# Variants of a minibinder against UPF0102 protein A2278_06070

Target, the bacterial UPF0102 protein A2278_06070: MPDTRGVGGLGEKIASDFLKKSGYRVIEKNFRSRYGEIDIIALDGQDIVFVEVKLRNNLSFGSGREAVSPAKQLRIIKSAVDYIKKKSLEGRNVRFDVIEVCGRRDTVEHIKSAFGSSRLYTL

Starting minibinder: SDILERAYDVIRRLWNDEPFDREEVREVMRELKRMARIDPAHATAYLMLLLIAQDEYARVLRQ

Predicted starting complex, target first:
């Protein structure tokens, strides 16, 4: 595979294709805001899903949930708000997912609702 | 207007260093917290906006 944007570009294509096969509609890739970047934005029915792609090149089974730092989570959340406002998507439910891609094994792990959960507000 | 519209507007003002009313920001944050409890179907949206508002308000007050 030619290196058009490094290894990150391949991982994002694999993740995008996985989401499409899973019934998602991918509506944006590599969205940039003044606060950060979002790798993939997709629709899962009524949900707007913001996806962080993590590329792994080893054989270990890690958790992508713990690999996205709180600071990066906040940047993704701010960028998501910017996107929602720009696209007038305020009425949709929101989800933040992680997809881990292991190139050595051609495997994908999709971690739904990896962050942005209601844990800040137990009611 | 509803709480989502108010919250997006407050966050935009904080992000762009536009004038804002401190009490309005605090009211919005309280209402987002309340709405996350009483409208759990949209809780992620309320909590997402609350997190940003808290972070940006704290940043602006440090200036």

All structures and effects on binding described here are computational predictions, not laboratory measurements.

## The edges of the interface

The first variant, L4R+L47S, is favored by the calculation over the starting design. In binder helix 1, L4 grazes target E90, whereas the longer R4 brushes the target from E90 to N93. In helix 3, the small S47 lies against target Y121, as the leucine does. The binder also shifts, bringing its A45 onto target V94 and taking its L49 off target V81. Neither edit can be credited alone, and both enter the template, the best design so far, on which the next variant is built.

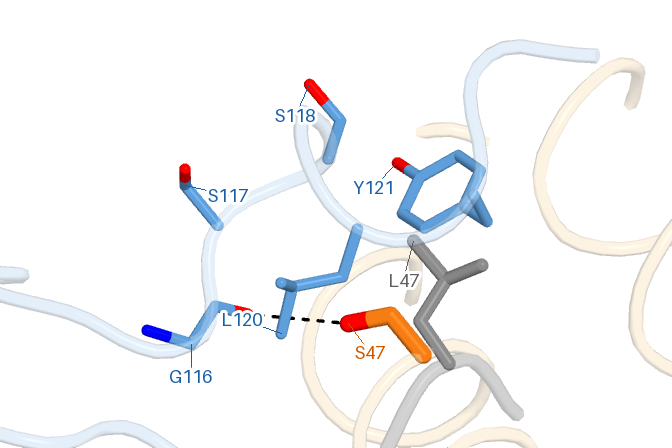
L47S near target S118, L120 and Y121, with the old side chain in gray, the new one in orange and target residues in blue. Each close-up shows one of several predicted models, with close polar atoms joined by dashes; only those that persist from model to model count as bonds in the text.

With H42L+L51F, predicted affinity falls. Binder loop position 42 rests on target N93 either way. In helix 3, L51 touches target L74, and F51 reaches L120 and L123 as well. The added contacts do not explain the decline, which could stem from either edit, and the template is unchanged.

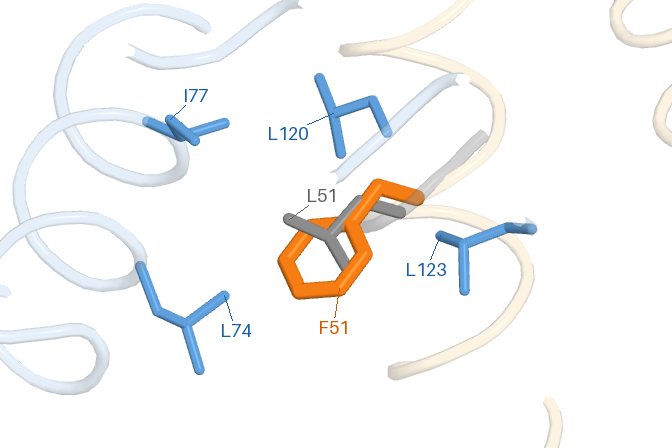
L51F among target L74, I77, L120 and L123.

R12D improves the modelled interface. Both side chains at this helix 1 position lie against target K85, so the likely cause is charge: arginine puts a positive group near the lysine, while aspartate offers a negative one. No salt bridge appears, but electrostatic attraction does not require one. D12 joins the template.

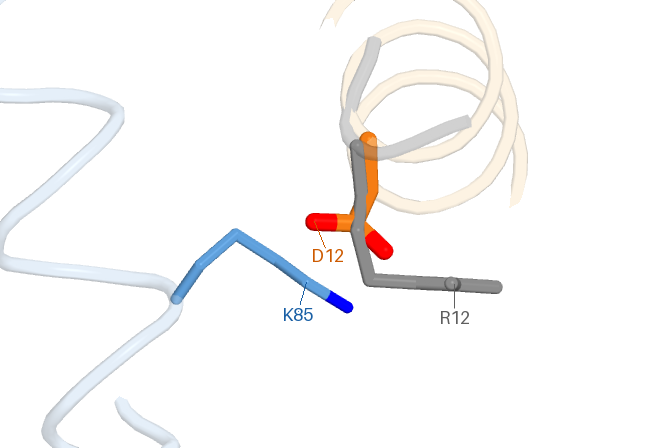
R12D beside target K85.

## Facing the target's strand and helix

T44H is strongly disfavored by the calculation. Near the start of helix 3, T44 sits against V94 and F96 of a target strand. H44 finds no stable partner, and binder A45 also leaves V94, which suggests that the ring does not fit where the compact threonine does. A new salt bridge from binder D12 to target K85 fails to compensate, so T44 stays.

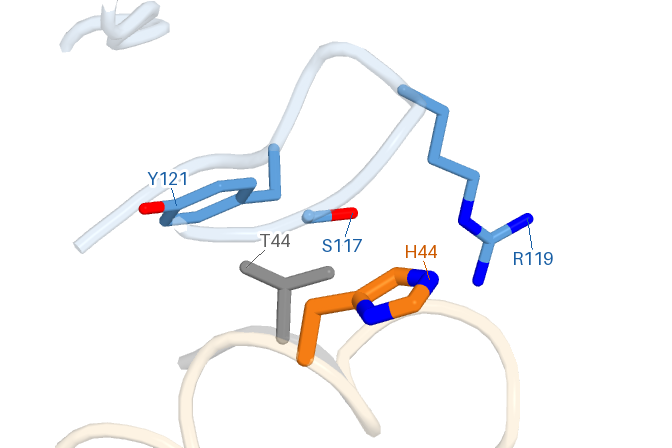
T44H with target S117, R119 and Y121, the old binder superimposed on the new pose.

The modelled interface deteriorates sharply with W15I+A45W. W15, in helix 1, hydrogen-bonds to target Y35 and spreads across Y35, K78, V81 and D82, whereas I15 reaches only Y35. In helix 3, A45 touches target V94, but W45 occupies V81, I84 and E90, the very patch that binder Y8 loses as the pose shifts. The new ring may displace Y8, though its effect cannot be separated from the loss of W15. Both edits are dropped.

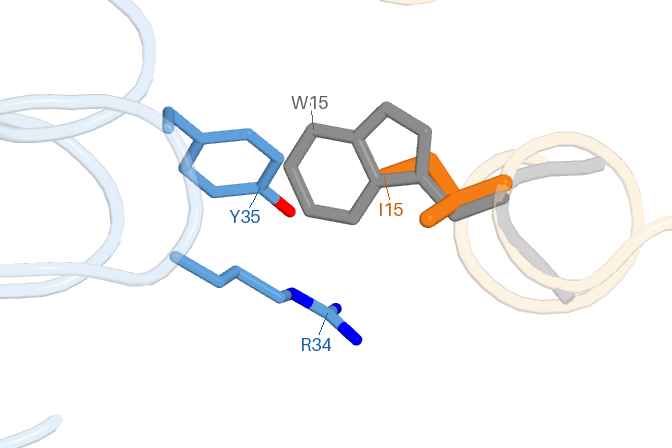
W15I with target R34 and Y35, the old binder superimposed on the new pose.

## Along binder helix 3

Q54L leaves predicted affinity about the same. Binder Q54 skims target Y121, and L54 skims target L123 instead. One marginal contact replaces another, and the template keeps its glutamine.

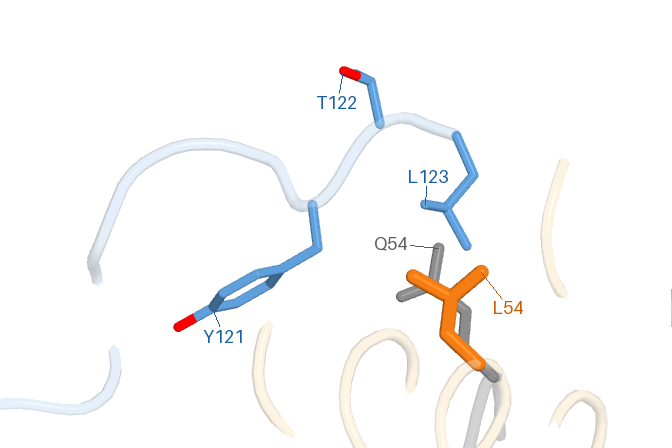
Q54L near target Y121, T122 and L123.

For I52V+Q54F, predicted affinity rises substantially. Although smaller than isoleucine, V52 retains target I77 and K78 and adds V81. F54 settles against target L123, where Q54 has only a glancing contact with Y121. Binder I11 also gains target V81, and binder M48 gains target I84. Valine may let the helices sit closer while phenylalanine extends the nonpolar surface, but their shares are unresolved. Both edits pass into the template.

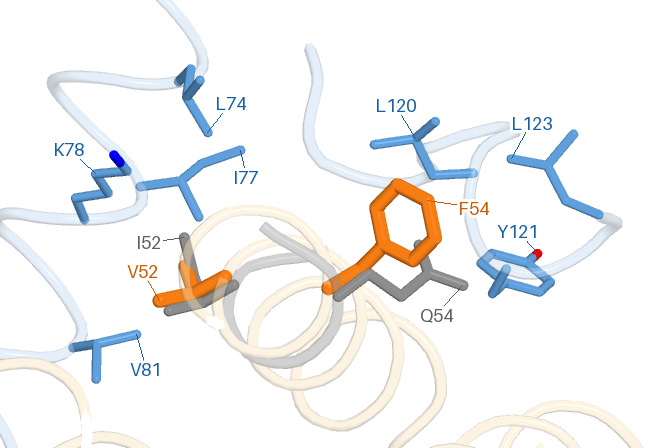
I52V+Q54F with target residues including I77, K78, V81, Y121 and L123.

The calculation heavily disfavors M48Y. Binder M48 lies at the center of the hydrophobic site, spanning I77, V81 and I84 on the target helix and V94 and F96 on the strand. Y48 loses I84, binder T44 comes off the strand, and binder H42 loses a hydrogen bond to target N93. A flexible methionine probably conforms to this space better than a rigid ring with a polar tip, and M48 is retained.

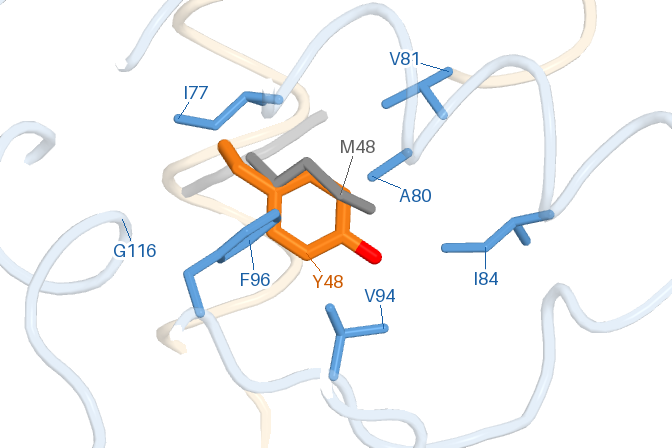
M48Y among target I77, V81, I84, V94 and F96.

## Binder helix 1 and the target's C-terminal segment

W15Y+A36W makes little difference to the modelled interface. Binder W15 now has a backbone hydrogen bond to target R34 and covers Y35, K78, V81 and D82. Y15 keeps Y35, K78 and D82 and hydrogen-bonds to the K78 backbone, so a second kind of aromatic ring seems able to do much of the job. Position 36, in helix 2, has no lasting target contact as either residue. Binder A45 and M48 lose target V94 and I84, respectively, and the variant is not carried forward.

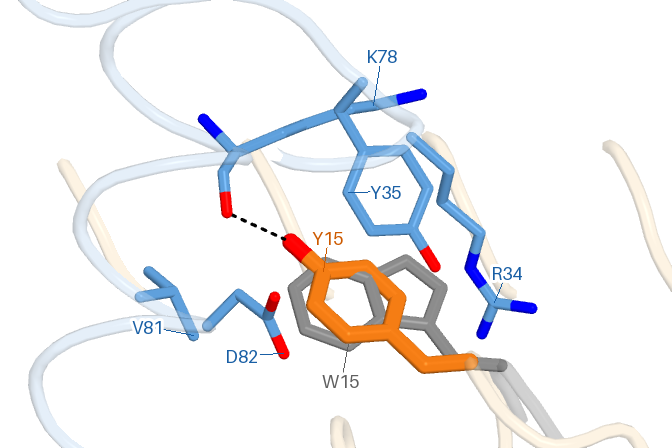
W15Y with target R34, Y35, K78, V81 and D82.

Predicted affinity falls with W15L+S47R. L15 preserves the backbone hydrogen bond to target R34 but otherwise meets only Y35, and binder I11 loses target V81. R47 exchanges the serine's contact with target Y121 for one with T122 and a hydrogen bond to the S117 backbone, while bringing its positive charge close to target R119. Reduced packing, repulsion or both could be responsible. The template stands.

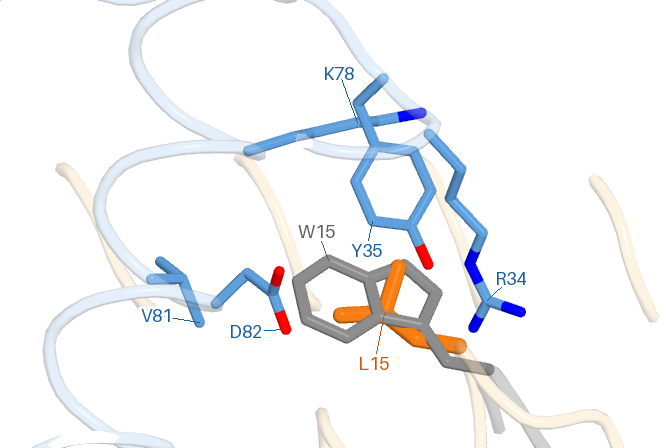
W15L with target R34, Y35, K78, V81 and D82.

S47N is neither favored nor disfavored. N47 leaves target Y121, hydrogen-bonds to the S117 backbone and rests against R119 with no charge to repel it. The hydrogen bond to target N93 passes from binder H42 to the backbone of binder A41. These exchanges appear to balance, and S47 remains.

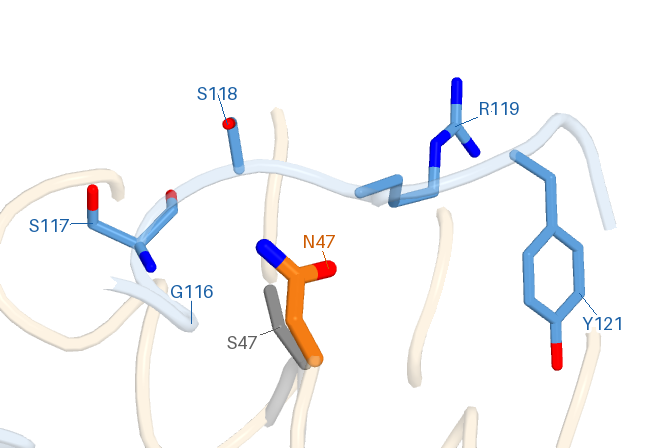
S47N near target S117, R119 and Y121.

With Y8W, the modelled interface deteriorates. Y8, in helix 1, covers target V81, I84 and E90, and W8 adds K85. Binder D12 gains a salt bridge to K85, and binder A41 a backbone hydrogen bond to target N93. However, binder I11 and V52 lose target V81 and I77, respectively, suggesting that the larger ring loosens the central packing. Y8 is kept.

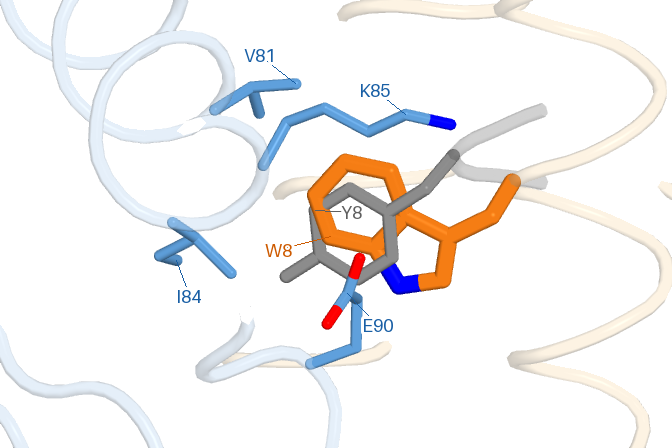
Y8W against target V81, I84, K85 and E90.

Y8F+W15K is strongly disfavored. The calculation cannot place this binder reliably, so its new contacts are unknown. F8 lacks the hydroxyl of the tyrosine that lies on target V81, I84 and E90, while K15 replaces a broad ring with a positive charge at a site flanked by target R34 and K78. The second is the more drastic chemical change, but neither is isolated here, and neither is kept.

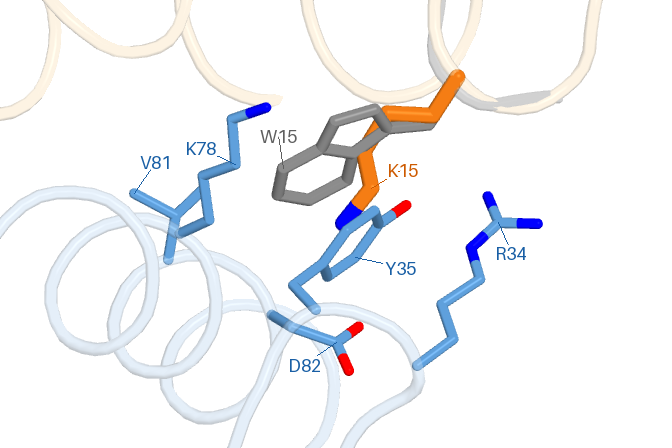
W15K with target R34, Y35, K78, V81 and D82, the variant superimposed on the template's pose.

Predicted affinity holds roughly steady with L51S. In helix 3, L51 contacts target L74, I77 and L120, whereas S51 touches Y121. Binder D55 picks up target L74, and binder V52 loses target V81. The leucine thus seems dispensable despite its hydrophobic partners, perhaps because D55 partly covers for it. The template keeps L51.

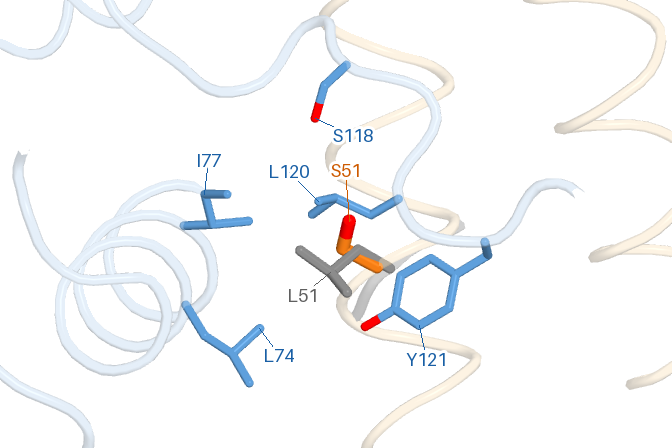
L51S with target L74, I77, L120 and Y121.

E5D+N16Q leaves the modelled interface about as good as before. In helix 1, E5 sits near the like charge of target E90, which the shorter D5 only grazes. N16 makes slight contact with target R34, and Q16 has no consistent partner. Binder L51 also loses target I77. Any relief of repulsion brings no net benefit, and the edits are set aside.

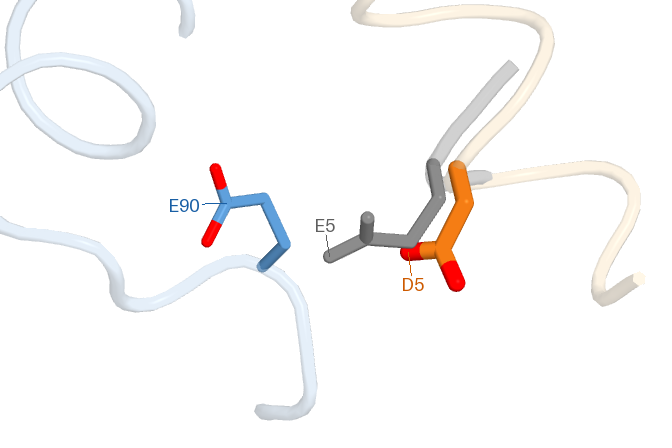
E5D beside target E90.

With W15D+V52I, predicted affinity falls steeply. D15 forms a salt bridge with target R34 and a hydrogen bond to Y35, but gives up the tryptophan's packing and approaches the negative charge of target D82. With isoleucine restored, position 52 no longer touches target V81, and neither does binder I11. Both edits may contribute, and the new polar contacts, including a salt bridge from binder D12 to target K85, do not offset the losses. The template is unchanged.

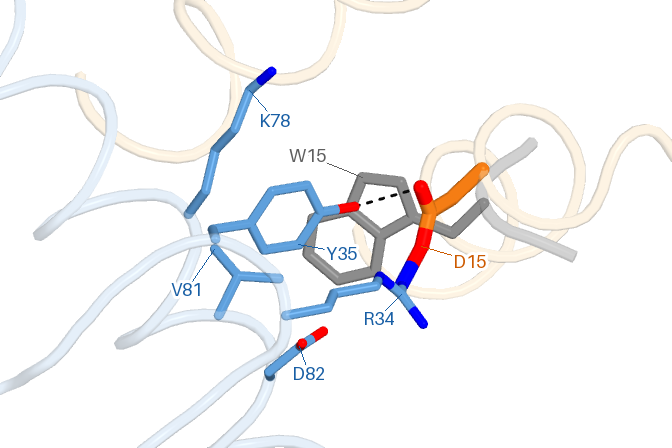
W15D with target R34, Y35, K78, V81 and D82.

The calculation is essentially indifferent to S47T. In helix 3, T47 touches target G116 in place of Y121, and binder L51 loses target I77. Like asparagine, this small polar residue is tolerated without advantage, so serine stays.

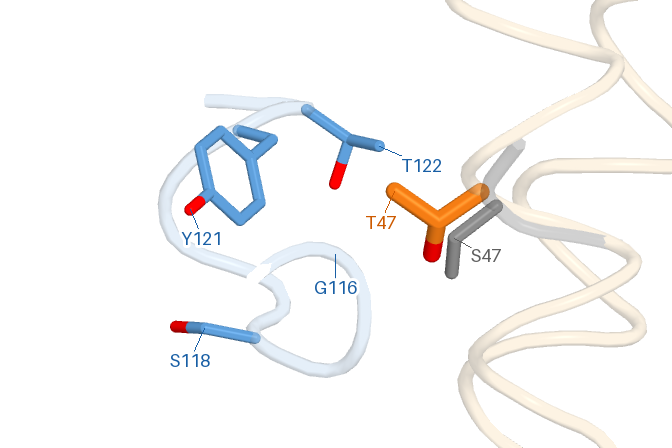
S47T near target G116, S118, Y121 and T122.

## The whole interface

The best design carries L4R+R12D+L47S+I52V+Q54F, and the calculation favors it over the start by a wide margin, with a confidently predicted interface.

Its sequence is: SDIRERAYDVIDRLWNDEPFDREEVREVMRELKRMARIDPAHATAYSMLLLVAFDEYARVLRQ

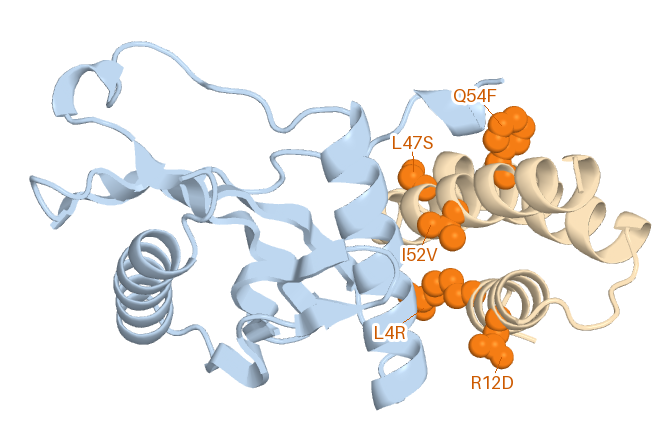
The final complex, with the target in pale blue, the binder in pale orange and side chains that differ from the start as orange spheres.

The predictions favor a binder that covers the target's hydrophobic surface at I77, V81, I84, V94 and F96 with closely fitting side chains. Helix 3 supplies a compact T44, a flexible M48 and a small V52, the last favored together with F54, which reaches target L123. Helix 1 supplies tyrosine at position 8 and a broad aromatic ring at 15, either tryptophan or, apparently, tyrosine.

Around this center, the favored design sets acidic residues against target lysines: D55 and E56 form salt bridges with K78, and D12 lies beside K85. Binder position 47 accepts serine, threonine or asparagine, and position 51 accepts leucine or serine. The predictions argue against bulkier rings at binder positions 8, 44 and 48 and against positive charge beside target K85. They also disfavor every variant with a nonaromatic residue at 15, although each of those carries a second edit. In these models, an extra salt bridge does not make up for disrupted central packing.